# Nanobody edits against an XRE family transcriptional regulator

Target, an XRE family transcriptional regulator: MAEVRVKLLEVMAKKRIRYVRDLAKMTNLSPTVLYDLVNDKKRSIRLDTIARLCEALDCEIEELIEIKKDNKV

Starting nanobody, numbered sequentially along the chain: QVQLQESGGGLVQAGGSLRLSCAASGSSEEPFYAGWYRQAPGKEREFVAAIYRGGSIYYADSVKGRFTISRDNAKNTVYLQMNSLKPEDTAVYYCAVFYRDDYGAFYWGQGTQVTVSS

In silico complex, binder last:
């Protein structure tokens, strides 16, 4: 069964984004939305939020969203 | 102020093992996220492994089965056990930690060199 993961913290770390509130300014998203998205149990994200994050972080969607195929391996 | 001290790097023969440590000081709280990243000359920094406070652990495909991330909260230290090392693992390894309280912030170490000789 496939799992979906939002890798916001990993992208922030790679891009050296220190503060969540700076990311909030860069994306025009509320800090509350961003704190929710850094939760390791988060499994959903709006498409427009994905677009704002990828633009602000200068990353591809594959860096932000991981789909893990859990067939047997 | 949070400071990270990385250690455990060095020169090792292919097939060997190293254990990296990242000791955090200056904070009384447990990091929400701790991770390892690496950068080889002429390449982009890449994700290696991460551990969340809730216990979730993730690895890059290239290191699965060979590397193990762990933590010791009493010592505020995150570890990366690297087994079956290959020359392709040669890089500077960086730790990064994220603290959730207050404004949510990342901190990084200066890196430790790992060199795997054939």
């Amino acid at each position: 069964m496939a799992e979906v993961r939002v890798k916001l913290l990993e992208v922030m770390a790679k891009k050296r984004i220190r503060y969540v509130r700076d990311l909030a300014k860069m994306t025009n998203l509320s800090p509350t939305v961003l704190y929710d998205l850094v939760n390791d149990k988060k499994r959903s994200i709006r498409l427009d939020t994905i677009a704002r994050l990828c633009e602000a972080l200068d990353c591809e969607i594959e860096e932000l969203i991981e789909i893990k195929k859990d067939n047997k391996v | 102020q949070v400071q990270l001290q990385e250690s455990g790097g060095g020169l090792v023969q292919a097939g060997g093992s190293l254990r990296l440590s990242c000791a955090a000081s200056g904070s009384s709280e447990e990091p929400f996220y701790a991770g390892w990243y690496r950068q080889a000359p002429g390449k982009e920094r890449e994700f290696v492994a991460a551990i969340y406070r809730g216990g979730s652990i993730y690895y890059a495909d290239s290191v699965k089965g060979r590397f193990t991330i762990s933590r010791d909260n009493a010592k505020n230290t995150v570890y990366l056990q690297m087994n079956s090392l290959k020359p392709e693992d040669t890089a500077v390894y960086y730790c990064a930690v994220f603290y959730r309280d207050d404004y949510g912030a990342f901190y990084w170490g200066q890196g430790t060199q790992v060199t795997v000789s054939s």

All structures and binding effects described here are predicted by computation, not measured.

(1) The first mutant changes F to M at position 98 and Y to R at position 103, both in the binder's CDR3. It underperforms the incumbent, here the starting design, in silico. M98 still rests against target L9 and V20, but with a flexible chain in place of a flat ring. R103 loses the backbone hydrogen bond that Y103 makes to target Y35, and binder E44 loses its salt bridge to target K14. Either edit could be responsible.

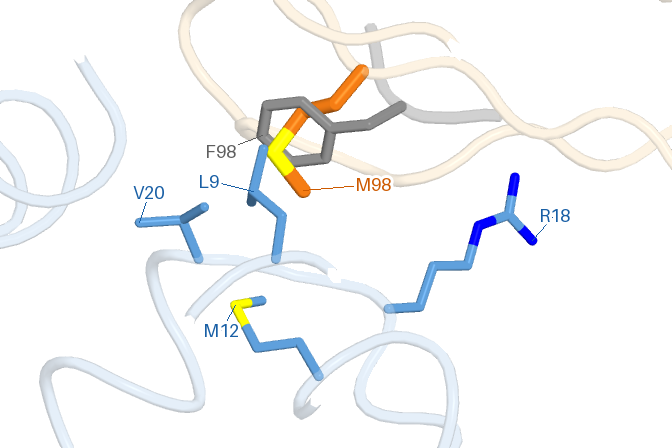
F to M at position 98, with the old side chain in gray, the new one in orange and target L9, M12, R18 and V20 in blue. Throughout, dashed lines are the polar contacts of just the one model drawn; the discussion ignores those that don't recur across predictions.

(2) With Y to R at position 52 in CDR2 and Y to K at position 107 in CDR3, the mutant underperforms by a wide margin in silico. It cannot be placed reliably on the target. In the incumbent, Y52 lies against target L9 and D40 and hydrogen-bonds to E10, while Y107 only grazes target R18. Adding positive charge near a surface rich in basic residues may be unfavorable.

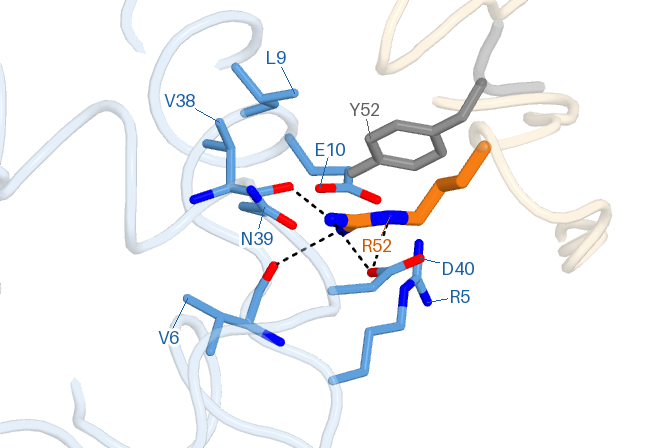
Y to R at position 52, with target R5, L9, E10 and D40.

(3) Two CDR3 edits, R to W at position 100 and Y to H at position 103, leave the mutant roughly level with the incumbent in silico. W100 trades a hydrogen bond to the backbone of target Y35 for ring contact with Y35, V38 and N39. H103 gives up its position's backbone bond to Y35. Gains and losses may cancel, and the incumbent stays.

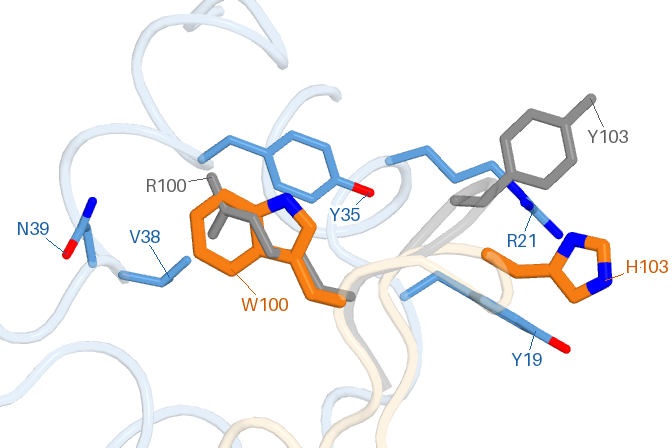
R to W at position 100 and Y to H at position 103, with target Y19, R21, Y35, V38 and N39.

(4) The single CDR3 edit F to A at position 98 severely underperforms in silico. No dependable binding arrangement emerges. F98 covers target L9 and V20, and a methyl group probably leaves a gap over this hydrophobic patch.

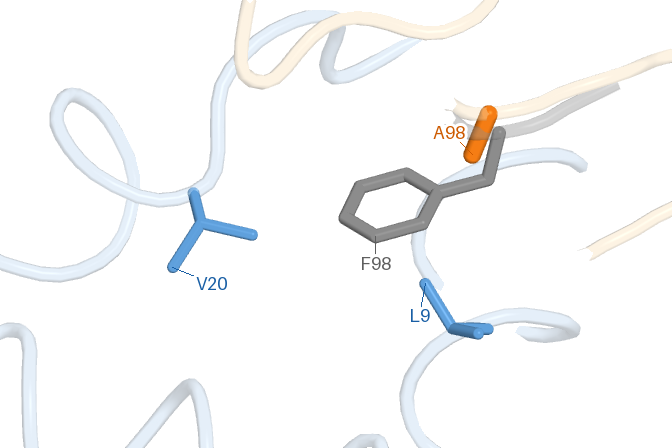
F to A at position 98, with target L9 and V20.

(5) Changing F in for Y in CDR1, the edit Y to F at position 33, outperforms the incumbent in silico and is carried forward. The ring still contacts target L9 and E10, so removing a hydroxyl with no apparent target partner may make it cheaper to bury. In the binder framework, R45 and W108 gain hydrogen bonds to the backbone of target K14 and A13, respectively, and W108 reaches I17. The salt bridge from binder E44 to target K14 is lost.

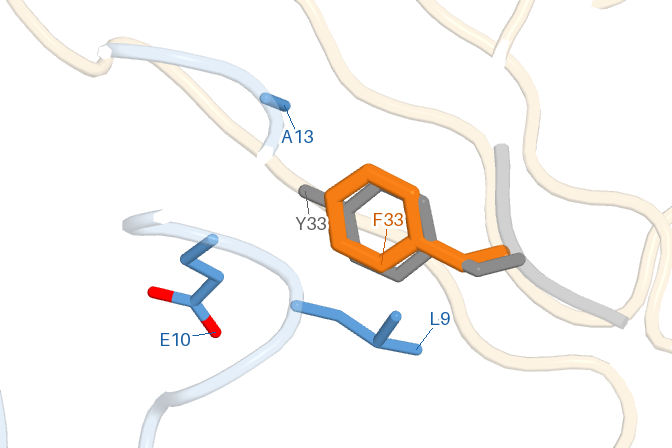
Y to F at position 33, with target L9, E10 and A13.

(6) The next mutant carries Y to G at position 103 and A to R at position 105, both in CDR3. It outperforms in silico and becomes the incumbent. G103 loses the backbone bond to target Y35 and only skims the surface, while R105 lies against target Y19 as A105 did. A longer side chain may cover that ring better, but the contacts do not clearly explain the gain or assign it to either edit.

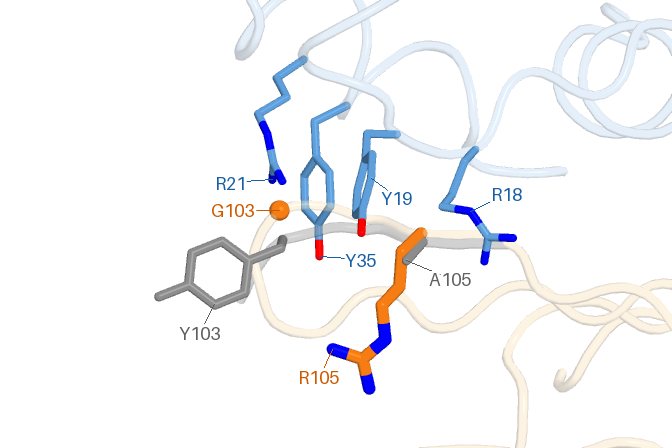
A to R at position 105 and Y to G at position 103, with target R18, Y19, R21 and Y35.

(7) Combining Y to W at position 52 in CDR2 with F to Y at position 106 in CDR3 gives a mutant that underperforms heavily in silico. W52 stays against target L9 and D40 but loses the hydrogen bond to E10. Y106 keeps its contacts with target L9, M12, A13 and R18 and adds a hydrogen bond to the L9 backbone. However, the bonds from binder R45 and W108 to the target backbone disappear, suggesting that the bulkier rings unsettle the fit.

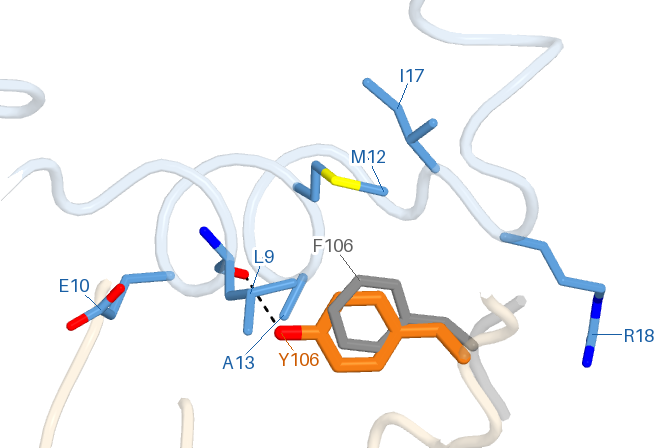
F to Y at position 106, with target L9, M12, A13 and R18.

(8) The edits F to V at position 32 in CDR1 and Y to K at position 58 in CDR2 together underperform by a large margin in silico. The smaller V32 nearly loses contact with target L9 and N39. K58 replaces a ring lying against target R5 with a positive charge near R5 and K7, although it forms a salt bridge with E66. Binder Y52 and S56 also let go of target D40. Lost hydrophobic contact and charge repulsion could both contribute.

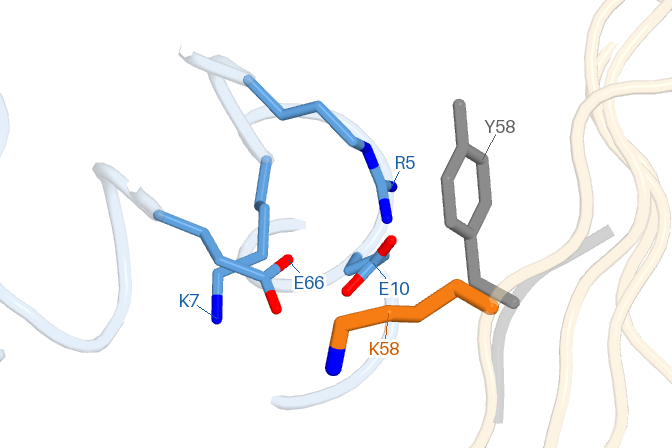
Y to K at position 58, with target R5, K7, E10 and E66.

(9) In CDR3, R to L at position 100 is paired with F to R at position 106. In silico, the mutant badly underperforms the incumbent, and its position on the target is uncertain. L100 cannot reproduce the side-chain hydrogen bonding available to R100, which bonds to target Y35. R106 would bring a charge onto the nonpolar surface of target L9, M12 and A13, a plausible but untested cause of the decline.

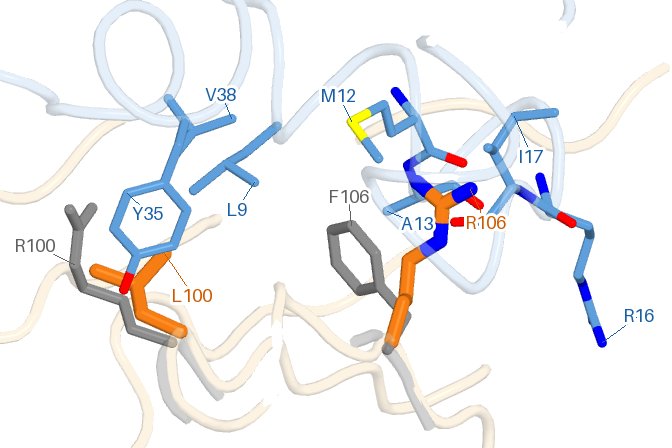
F to R at position 106 and R to L at position 100, laid onto the earlier design's pose, with target L9, M12, A13, Y35 and V38.

(10) A mutant with Y to V at position 52 in CDR2 and G to A at position 104 in CDR3 underperforms in silico. V52 makes no lasting contact where Y52 met target L9, E10 and D40. A104 preserves the bond between its backbone and that of target V20, and adds contact with V20 and Y35. The methyl group appears to fit, so the loss may lie at position 52, though the edits are not separated.

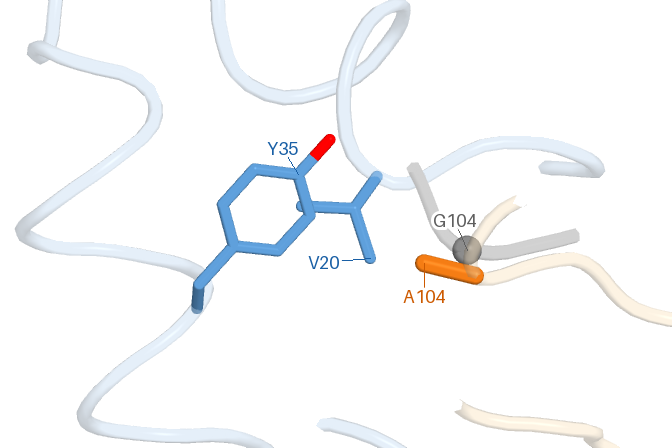
G to A at position 104, with target V20 and Y35.

(11) The CDR3 edits D to N at position 101 and G to Y at position 104 outperform the incumbent in silico, and both are kept. Neither D101 nor N101 engages the target consistently. Y104 retains the backbone bond to target V20, spreads its ring over V20, Y35 and V38, and hydrogen-bonds to N39. Binder R100 also bonds to target N39, while CDR2 loses its hold on target D40. The added coverage is a likely benefit, but an indirect effect of N101 cannot be excluded.

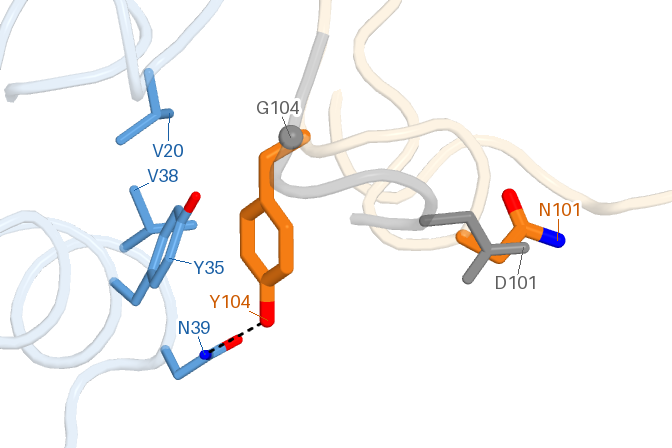
G to Y at position 104 and D to N at position 101, with target V20, Y35, V38 and N39.

(12) On its own, Y to P at position 104 in CDR3 underperforms in silico. P104 keeps the backbone bond to target V20 and still touches V20 and Y35, but it reaches neither V38 nor N39. Binder R105 also loses a hydrogen bond to target Y19. This supports a role for the long reach and hydroxyl of tyrosine, although proline may also constrain the loop.

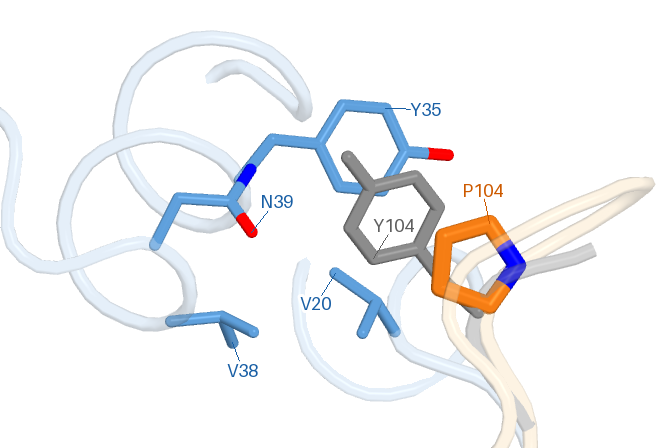
Y to P at position 104, with target V20, Y35, V38 and N39.

(13) The mutant with Y to G at position 58 in CDR2 and F to V at position 106 in CDR3 underperforms sharply in silico. The model settles on no reliable complex. One edit removes the ring that lies against target R5, and the other shrinks the side chain covering target L9, M12 and A13. Both probably sacrifice buried surface.

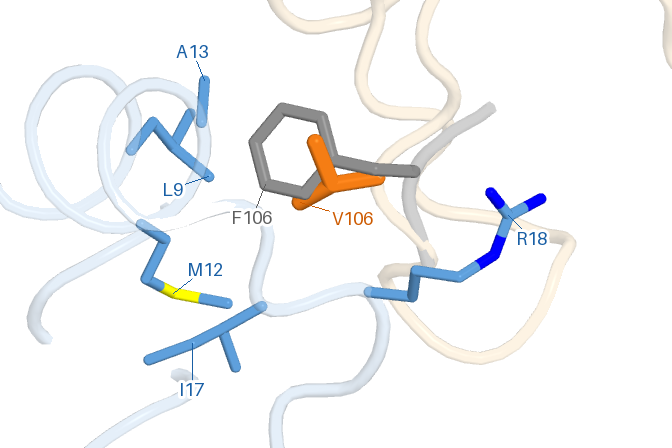
F to V at position 106, with target L9, M12, A13, I17 and R18.

(14) Here F to Y at position 33 restores the starting CDR1 residue, alongside Y to S at position 52 in CDR2. The incumbent outperforms this mutant in silico. Y33 contacts target L9 and E10 just as F33 does. Y52 by now only brushes target R5, L9 and E10, and S52 makes no consistent contact. The contacts explain little, but the result agrees with the earlier preference for F33.

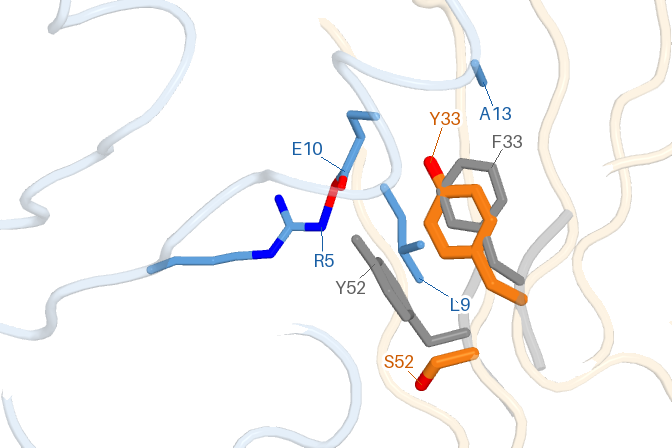
F to Y at position 33 and Y to S at position 52, with target R5, L9, E10 and A13.

(15) Two CDR2 edits, Y to H at position 52 and Y to R at position 58, perform on a par with the incumbent in silico and are not adopted. H52 turns a marginal contact into a hydrogen bond with target E10. R58 gives up the ring contact with target R5 and forms salt bridges with E10 and E66, but sits near the positive R5 and K7. Attraction and repulsion may roughly balance.

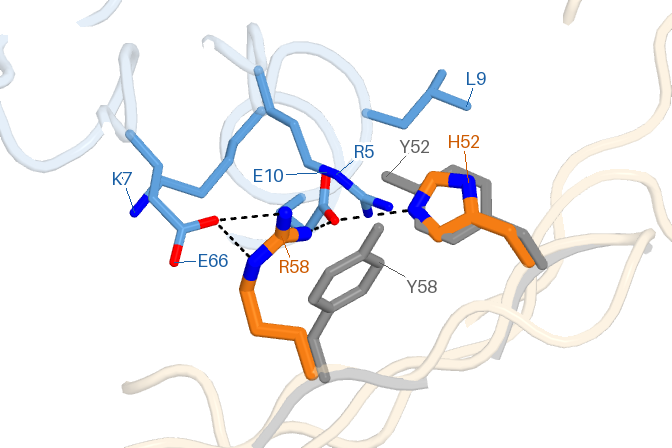
Y to R at position 58 and Y to H at position 52, with target R5, K7, E10 and E66.

(16) Editing CDR3 with R to H at position 105 and F to N at position 106 yields a mutant that greatly underperforms in silico. H105 stays against target Y19 but loses the hydrogen bond to it and the contact with R18. N106 hydrogen-bonds to target R18 and the I17 backbone, yet leaves L9, M12 and A13 uncovered. Polar bonds seem a poor substitute for that coverage, though H105 may share the cost.

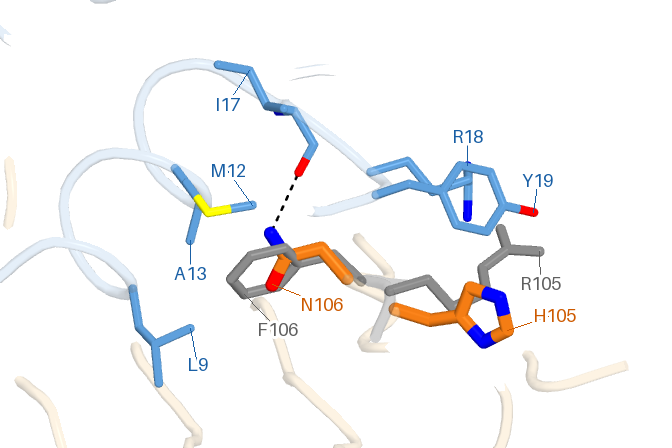
F to N at position 106 and R to H at position 105, with target L9, M12, A13, R18 and Y19.

(17) The lone CDR3 edit F to I at position 98 underperforms drastically in silico. The mutant has no trustworthy placement, whereas F98 in the incumbent spans target L9, V20 and V38. Isoleucine is also hydrophobic, so the size and flat shape of the ring appear to matter, consistent with the methionine and alanine mutants.

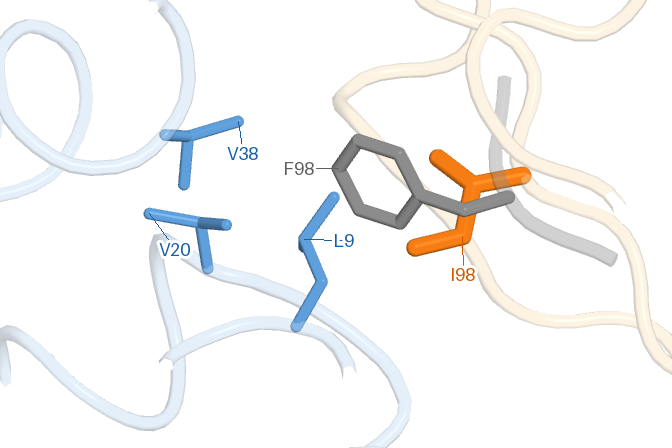
F to I at position 98, with target L9, V20 and V38.

The best design is mutant 11, which far outperforms the start in silico and has a confidently predicted interface. It carries Y to F at position 33, D to N at position 101, Y to G at position 103, G to Y at position 104 and A to R at position 105.

Final sequence: QVQLQESGGGLVQAGGSLRLSCAASGSSEEPFFAGWYRQAPGKEREFVAAIYRGGSIYYADSVKGRFTISRDNAKNTVYLQMNSLKPEDTAVYYCAVFYRNDGYRFYWGQGTQVTVSS

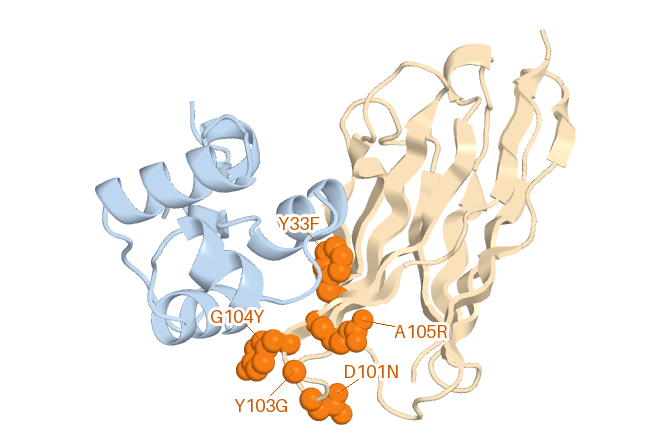
The whole final complex, with the target in pale blue, the binder in pale orange and side chains that differ from the start as orange spheres.

The predictions favor aromatic coverage of the target's hydrophobic helical surface. Binder F98 over target L9, V20 and V38 has the firmest support. F106 over target L9, M12 and A13 also appears central, since every replacement fares far worse, though always alongside another edit. Binder position 33 prefers F to Y beside target L9 and E10, and Y104 suits the patch formed by target V20, Y35, V38 and N39.

Around this core, the modelled interface pairs the backbones of binder 104 and 106 with those of target V20 and R18. Binder R105 lies against target Y19, while framework Y37, R45, F47 and W108 cover the stretch from target E10 to R18. Binder positions 100 and 103 appear more tolerant, and no replacement at 52 or 58 is part of an improved mutant. The predictions argue against smaller or non-aromatic residues at 98, polar or smaller residues at 106, proline at 104, and trading hydrophobic coverage for extra hydrogen bonds or salt bridges.